Designing a minibinder against a Planctomycetota GAF domain

This site offers a binder an awkward mixture of chemistry. It is built mostly from loops, where prolines, alanines and cysteines present small nonpolar surfaces among exposed backbone groups, with arginines and an aspartate nearby. A partner has to cover the nonpolar parts without stranding polar groups that would otherwise bond to water.

The target is a GAF domain-containing protein from Planctomycetota, possibly one domain of a longer chain: MTPNRRAAHSALLAELDDSSSGRMLDPLEYFVETAWRHLAPTGVSWLGFYRWDPAADSLVLAARRDRPACSPIGLHGVCGQSLTLGRTRIVADVGELGSDYVACDARDRSEIVIPAVWGTPGAHPANLVLDLDSFEPAGFDDDDDRALREALARARITPVAQGSACHGPLLPQ

The starting design is a helical minibinder of 67 residues: MKEELIKEFEEKLKELEEIAEKHPEIFLEDMIEWVKWVLEGRQDEFADKPLKQIEFAIKVAKKRIAQ

Predicted complex (target, then binder):
């Protein structure tokens, strides 16, 4: 993790601590707006939440910055694997994932997806994922995972309890 | 080749918009916005992967209509 990224995570965490203003808006939107402001200058190209939709067993976009993204999306991609495994997924190069990868922007090269629970758990270990992209390969590591999970918890969005993050290509279904 | 992919995106966008007009309770606005953004950007690479995502959204919408 770069010094700039480390400083941005620290600033995000401090702002979330100070935030009685979370009462103003939807907590997922507030997290995304706040995290985007701190993390975008460090090379994060997109970040957002997807919520699990039990009716279709799919993921539906809940909040995002800064550009549009696909919604709904299936559970076979990186976000779906994070949701169903209950583990952070770290992908150093999305170009190596093959035809099953869910792609919303051809410029994205790396991704981190963090599973969480918002409200009542459902049939999967998670019912929410936080998804971050970068235009650079290897844009995220285990330090990003730890920092983002701490930020989620500080914002009262429960990250799924886990061991280590899961690195590498999409797992076989 | 690329012109054929653009036409496919435009056809799928029309289908999404028709569904959204008839069934406003099915929230397709994010997918419609994304497809328009892709078309406006005129990206040099339209790969089959983005098209599969549009097809997935249409499939989900049709399933909900049938219920």
């Amino acid at each position: 993790m770069t010094p700039n990224r480390r400083a941005a995570h620290s600033a995000l965490l401090a702002e979330l601590d100070d935030s009685s203003s979370g009462r103003m808006l939807d907590p997922l939107e507030y997290f995304v707006e706040t995290a985007w402001r701190h993390l975008a200058p460090t090379g994060v190209s997109w970040l957002g939440f997807y919520r699990w939709d039990p009716a279709a067993d799919s993921l539906v976009l809940a909040a995002r910055r800064d550009r549009p993204a696909c919604s709904p999306i299936g559970l076979h991609g990186v976000c779906g694997q994070s949701l169903t495994l209950g583990r952070t997924r770290i992908v150093a190069d999305v170009g190596e994932l093959g035809s099953d990868y869910v792609a919303c922007d051809a410029r994205d090269r790396s991704e981190i997806v963090i599973p969480a629970v918002w409200g009542t758990p459902g049939a999967h270990p998670a019912n929410l994922v936080l998804d971050l992209d970068s235009f650079e390969p290897a844009g995220f590591d285990d330090d990003d995972d730890r920092a983002l999970r701490e930020a989620l918890a500080r914002a009262r969005i429960t990250p799924v309890a886990q061991g280590s993050a899961c690195h590498g290509p999409l797992l076989p279904q | 080749m690329k012109e054929e992919l653009i036409k496919e995106f435009e056809e799928k966008l029309k289908e999404l918009e028709e569904i959204a007009e008839k069934h406003p309770e099915i929230f397709l606005e994010d997918m419609i916005e994304w497809v328009k953004w892709v078309l406006e950007g005129r990206q040099d690479e339209f790969a089959d992967k983005p098209l599969k995502q549009i097809e997935f959204a249409i499939k989900v919408a049709k399933k909900r209509i049938a219920q």

All structures and outcomes here are model predictions, and none comes from an experiment. The binder meets the target through its second and third helices. Each mutant is built on the working design, meaning the best so far, and compared with it. Edits always refer to the binder.

The first mutant combines p.Gln43His and p.Lys49His. Gln43 lies in the loop between those helices and has no lasting contact with the target, while Lys49, in helix 3, hydrogen bonds to the backbone of target Gly98. Against the target, this mutant is predicted to perform on par with the working design. His43 stays clear of the interface, and His49 only grazes target Val102. The lysine's bond seems to be worth little. Neither edit is kept.

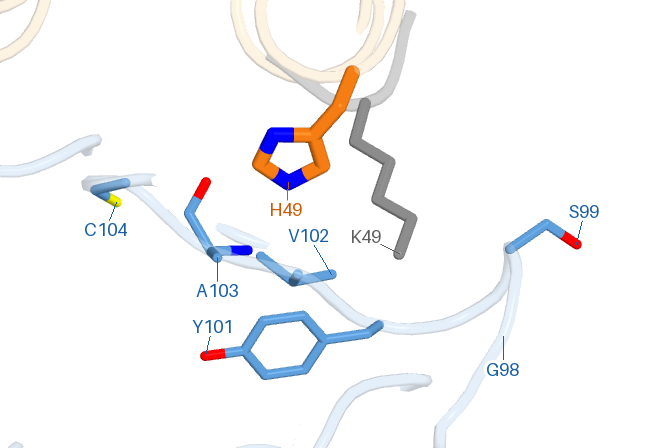
The p.Lys49His edit near target Gly98 and Val102, with the old side chain in gray, the new one in orange and target residues in blue. Throughout, dashed lines are the polar contacts of just the one model drawn; the discussion ignores those that don't recur across predictions.

Next, p.Asp30Leu replaces a helix 2 aspartate that rests against target Leu61. In predicted binding, the advantage goes to the working design by a wide margin. The mutant cannot be placed on the target with confidence, so its contacts are unknown. Pairing leucine with leucine looks attractive, but the position may need a polar or acidic group, perhaps because target Arg64 is nearby. Asp30 stays.

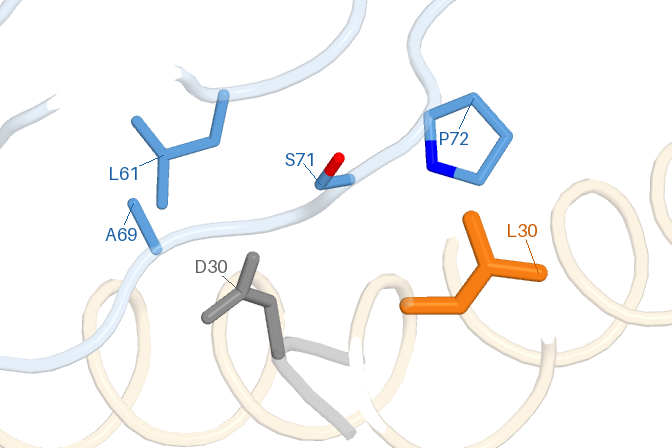
The p.Asp30Leu mutant laid onto the earlier pose, beside target Leu61, Ala69 and Ser71.

The edits p.Lys52Asn and p.Ala57Tyr both fall in helix 3. Lys52 has no regular partner on the target, and Ala57 lies against target Pro72. Together they are predicted to weaken binding greatly. Again no reliable pose emerges. A tyrosine may be too large for the space a methyl group filled, though the two edits cannot be separated. Both are dropped.

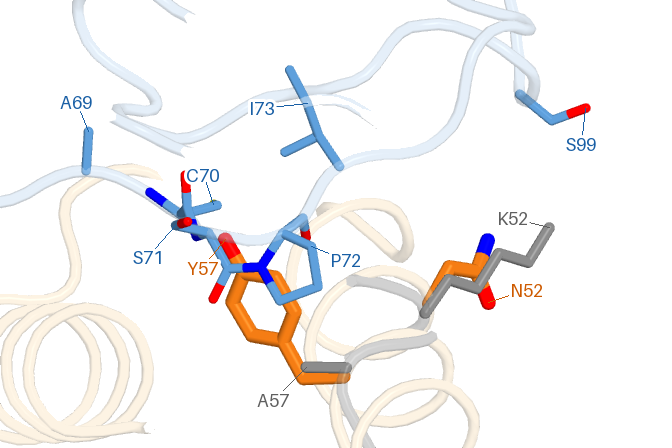
The p.Ala57Tyr and p.Lys52Asn mutant laid onto the earlier pose, with target Cys70, Ser71, Pro72 and Ser99.

With p.Lys49Leu, the lysine that bonds to target Gly98 is changed alone. Carrying this edit, the binder forms a predicted interaction that roughly matches that of the working design. Leu49 makes no persistent contact. Two different replacements now give up the bond at no evident cost, possibly because water serves the target backbone about as well. Lys49 is retained.

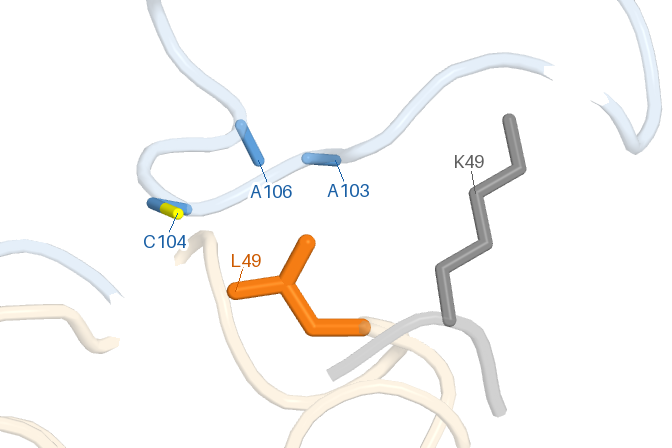
The p.Lys49Leu edit, with the old binder laid onto the new pose, near target Ala103, Cys104 and Ala106.

The edit p.Gln53Ser shortens a helix 3 side chain that touches target Cys70 and Val102. This mutant is expected to bind about as tightly as the working design. Ser53 still reaches Cys70, and binder Lys52 takes over the contact with Val102. Binder Glu45 comes against target Arg107, but also near the like charge of target Asp105. These small changes may cancel. The edit is not adopted.

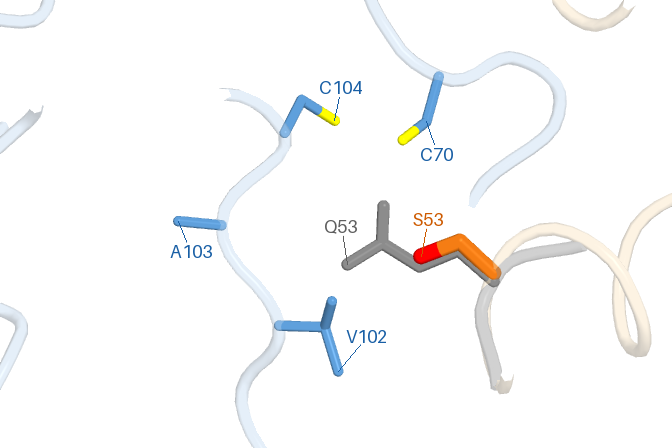
The p.Gln53Ser edit beside target Cys70 and Val102.

Near the end of helix 3, p.Ile65Leu alters a residue that sits away from the target. The computed binding outcome, relative to the working design, is a wash. Leu65 also stays off the interface, as might be expected for a swap of isomers. Binder Glu45 again approaches target Asp105 without an apparent penalty. Ile65 remains.

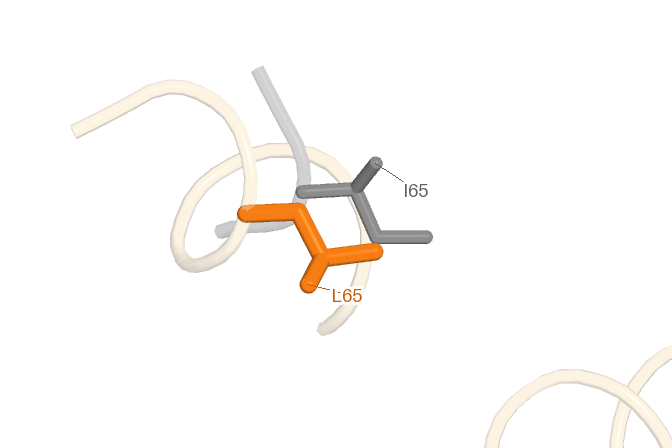
The p.Ile65Leu edit, with no target residue close enough to be drawn.

The next mutant pairs p.Asp30Glu with p.Ala57Asp, changing the residues that touch target Leu61 and Pro72, respectively. It is predicted to perform far worse against the target than the working design. Both contacts survive, Glu30 adds a salt bridge to target Arg64, and binder Gln53 bonds to the Pro72 backbone. Those additions do not explain the loss. One plausible cost is stripping water from the Asp57 carboxylate against a nonpolar proline ring, but Glu30 could share the blame. Neither edit goes forward.

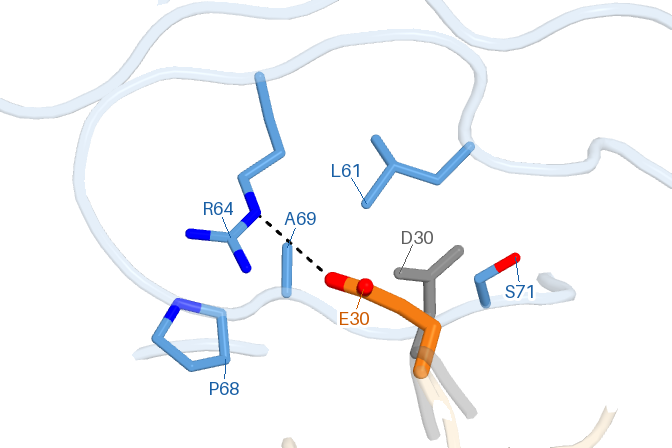
The p.Asp30Glu edit with target Leu61, Arg64 and Pro68.

In helix 2, p.Trp37Val replaces an indole that spans target Arg67, Pro68 and Asp105. The predicted binding comparison plainly favors the working design. Val37 only brushes Pro68. Binder Asp30 takes over the salt bridge to target Arg64 from binder Glu33 and adds contacts with target Pro68 and Ala69. That rearrangement apparently cannot make up for the surface left uncovered, and Trp37 stays.

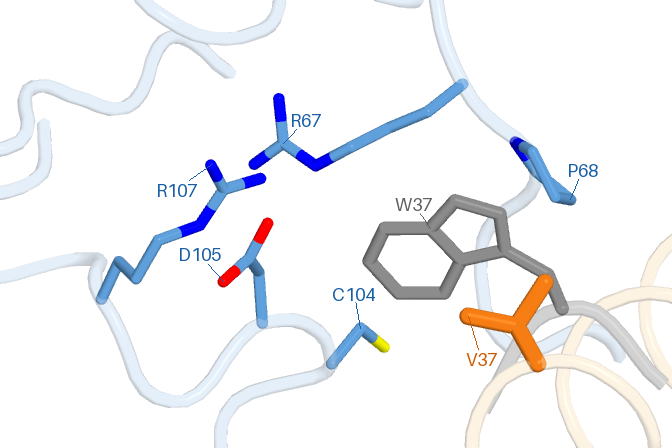
The p.Trp37Val edit facing target Arg67, Pro68 and Asp105.

Next come p.Met31Glu and p.Phe46Tyr. Met31, in helix 2, lies against target Cys70 and Ser71, while Phe46, in the loop, has no consistent target contact. The pair is predicted to improve binding. Glu31 stays against Ser71 and hydrogen bonds to its backbone, and Tyr46 reaches target Ala106. Elsewhere, binder Gln53 and Gln67 bond to the backbones of target Pro72 and Ala55, respectively, while binder Phe56 leaves target Ser58. A carboxylate is a good acceptor for an exposed backbone amide, and the tyrosine extends the interface, so either edit could be responsible. Both enter the working design.

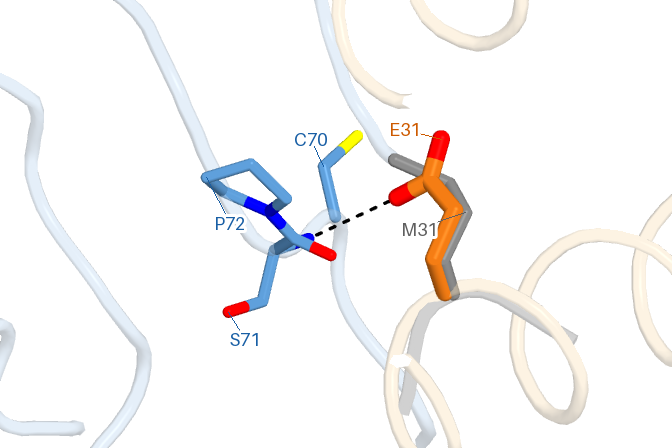
The p.Met31Glu edit beside target Cys70, Ser71 and Pro72.

On this background, p.Glu31Asn and p.Trp37Glu change the residue bonded to target Ser71 and the ring covering target Arg67, Pro68 and Asp105. With both edits, the modelled interaction is much weaker than that of the working design. Asn31 keeps the backbone bond, and Glu37 touches Pro68 and forms a salt bridge with Arg67. Binder Asp30 also pairs with target Arg64, but binder Trp34 loses target Ala69 and binder Gln53 loses its bond to target Pro72. An exposed ion pair is probably a poor substitute for a broad ring, although Asn31 may contribute to the loss. Both edits are discarded.

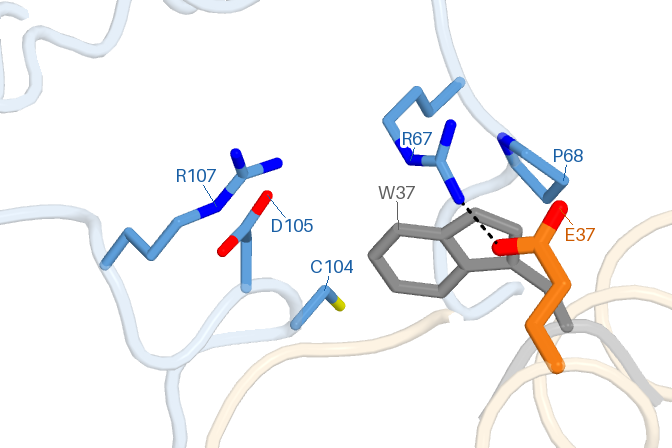
The p.Trp37Glu edit with target Arg67, Pro68 and Asp105.

The edit p.Trp37Tyr puts a smaller aromatic in place of the tryptophan over target Arg67, Pro68 and Asp105. This mutant is expected to bind less tightly than the working design. Tyr37 still lies on Arg67 and Pro68, and it hydrogen bonds to target Asp105 and Arg107. However, binder Glu31 loses its bond to target Ser71, and binder Ala57 leaves target Pro72. All three replacements suggest that the breadth of the indole counts for more than added polar contacts. The tryptophan is kept.

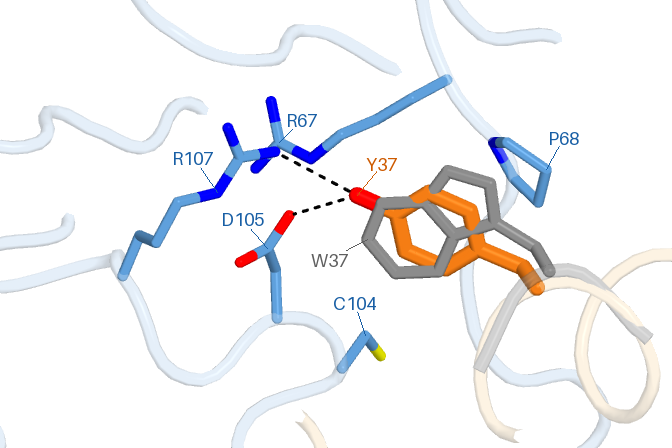
The p.Trp37Tyr edit with target Arg67, Pro68, Asp105 and Arg107.

In the loop, p.Tyr46Gln replaces the ring that touches target Ala106. Compared with the working design, the predicted binding outcome is a loss. Gln46 still touches Ala106, but binder Glu31 again loses its backbone bond, and binder Ala57 its contact with target Pro72. The ring may help hold the loop and its flanking helices in place. Tyr46 stays, although this comparison does not show whether it beats the original phenylalanine.

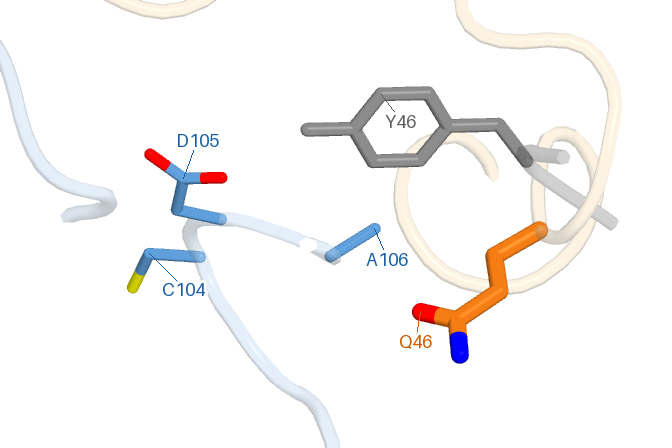
The p.Tyr46Gln edit near target Cys104, Asp105 and Ala106.

Early in helix 3, p.Pro50Gln replaces a proline with no sustained target contact. Against the target, the mutant is predicted to perform better than the working design. Gln50 hydrogen bonds to the backbones of target Ala103 and Cys104. Binder Glu31 gains a contact with target Cys70, binder Tyr46 reaches target Tyr101, and binder Glu45 forms a salt bridge with target Arg109. Binder Arg64 and Gln67 let go of target Ala55. A glutamine amide can both donate and accept hydrogen bonds, which probably suits this exposed backbone in a way proline cannot. The edit joins the working design.

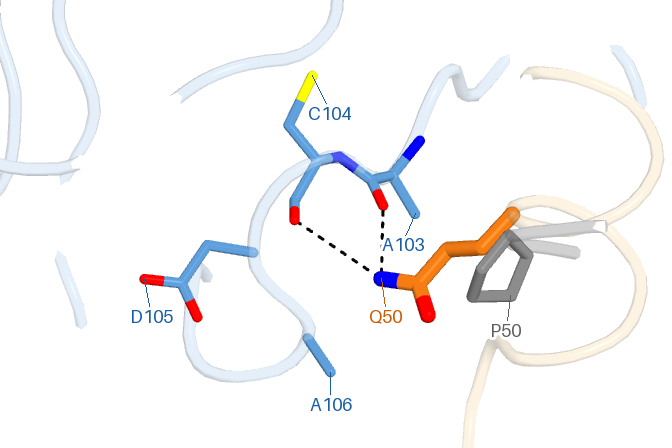
The p.Pro50Gln edit beside target Ala103 and Cys104.

The following mutant combines p.Glu31Met and p.Trp34Tyr. Glu31 touches target Cys70 and Ser71 and bonds to the Ser71 backbone. Trp34, also in helix 2, covers target Pro68, Ala69, Cys70 and Cys104 and bonds to the Cys104 backbone. In modelled binding, the working design has the advantage. Tyr34 reproduces the tryptophan's contacts, while Met31 keeps both neighbors but lacks the hydrogen bond. Binder Glu45 loses its salt bridge, and binder Gln50 and Gln53 lose their bonds to target Ala103 and Pro72. The thinner polar network may explain the result, but neither edit can be singled out. Neither is kept.

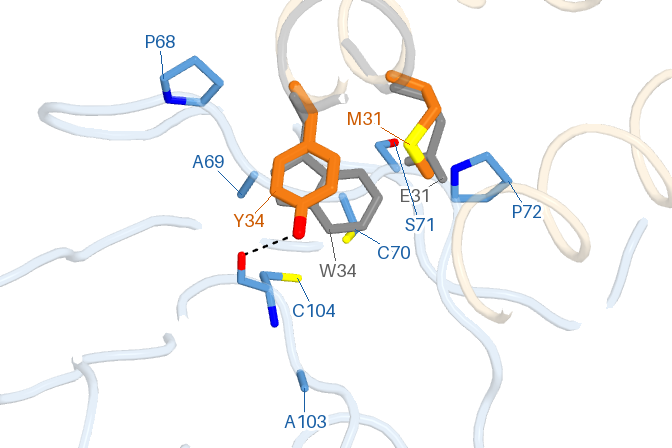
The p.Trp34Tyr and p.Glu31Met edits with target Pro68, Ala69, Cys70, Ser71 and Cys104.

With p.Gln53Arg, the edited residue is the glutamine that now touches target Cys70 and bonds to the backbone of target Pro72. The change is predicted to weaken binding sharply. Arg53 contacts target Cys70 and Val102 without that bond, and binder Glu31 loses Cys70. Since serine was tolerated here in the starting design, the likelier problem is a long, charged side chain in a confined, largely nonpolar spot. Gln53 stays.

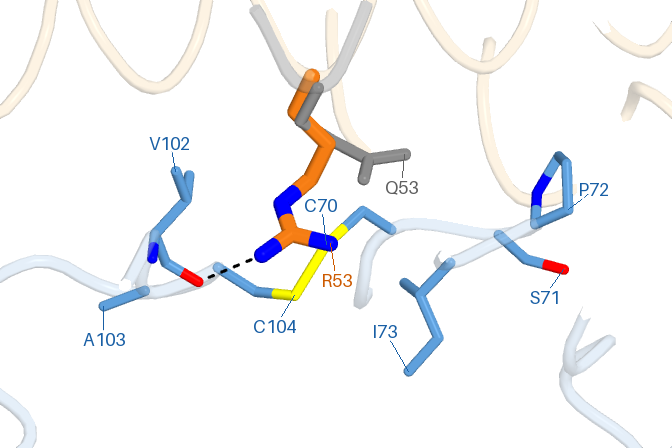
The p.Gln53Arg edit among target Cys70, Pro72 and Val102.

The edit p.Ala57Phe enlarges the side chain that rests on target Pro72. Carrying it, the binder forms a predicted interaction weaker than that of the working design. Phe57 touches more of the target, spreading over Cys70, Ser71 and Pro72. But binder Glu31 shifts toward Pro72, losing Cys70 and its bond to Ser71, and binder Asp30 leaves target Leu61. The ring appears to crowd helix 2, in keeping with the earlier losses for mutants with tyrosine or aspartate in place of this small nonpolar residue. Ala57 is retained.

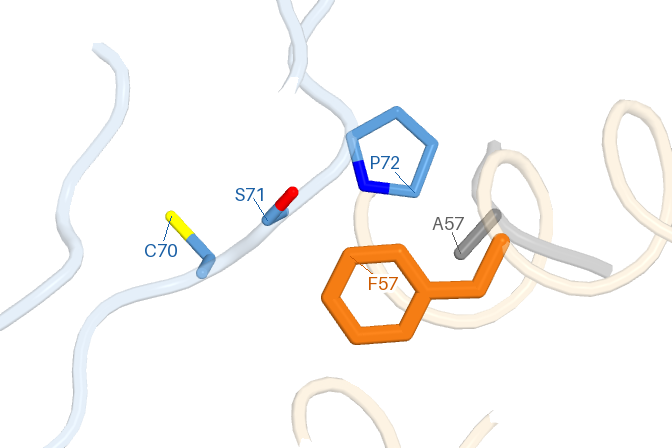
The p.Ala57Phe edit against target Cys70, Ser71 and Pro72.

The best design overall carries p.Met31Glu, p.Phe46Tyr and p.Pro50Gln. Its interface is modelled with confidence, and it is predicted to bind far better than the starting design. Its sequence is: MKEELIKEFEEKLKELEEIAEKHPEIFLEDEIEWVKWVLEGRQDEYADKQLKQIEFAIKVAKKRIAQ

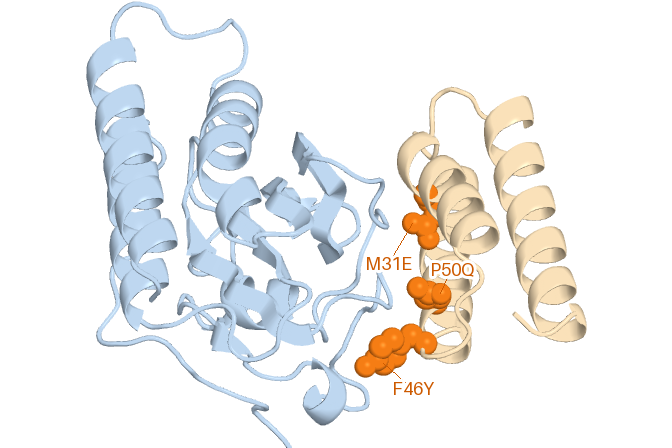
The final complex, with the target in pale blue, the binder in pale orange and the side chains that differ from the start as orange spheres.

For this target, the predictions favor broad aromatic cover from helix 2. Binder Trp37 lies over target Arg67, Pro68 and Asp105, and no smaller replacement matches it. Binder Trp34 covers target Pro68 to Cys70 and Cys104, though it is never edited alone. From helix 3, Phe56, Ala57 and Val60 surround target Pro72, with a small nonpolar side chain preferred at 57. Phe56 and Val60 are untested.

Around that core, the predictions favor polar side chains that reach the target's loop backbone. Gln50, bonded to target Ala103 and Cys104, is the best-supported case, alongside Gln53 at target Pro72 and, less certainly, Glu31 at target Ser71. They also favor keeping Asp30 and a ring at binder position 46. Binder Glu33 and Glu45 pair with target Arg64 and Arg109, respectively, although their worth is not isolated, and binder positions 43, 49 and 65 tolerate the changes tried. The choices to avoid are leucine at 30, a smaller residue at 37, arginine at 53, and bulk or probably charge at 57. An added salt bridge or hydrogen bond is not predicted to repay the loss of a well-fitted nonpolar contact.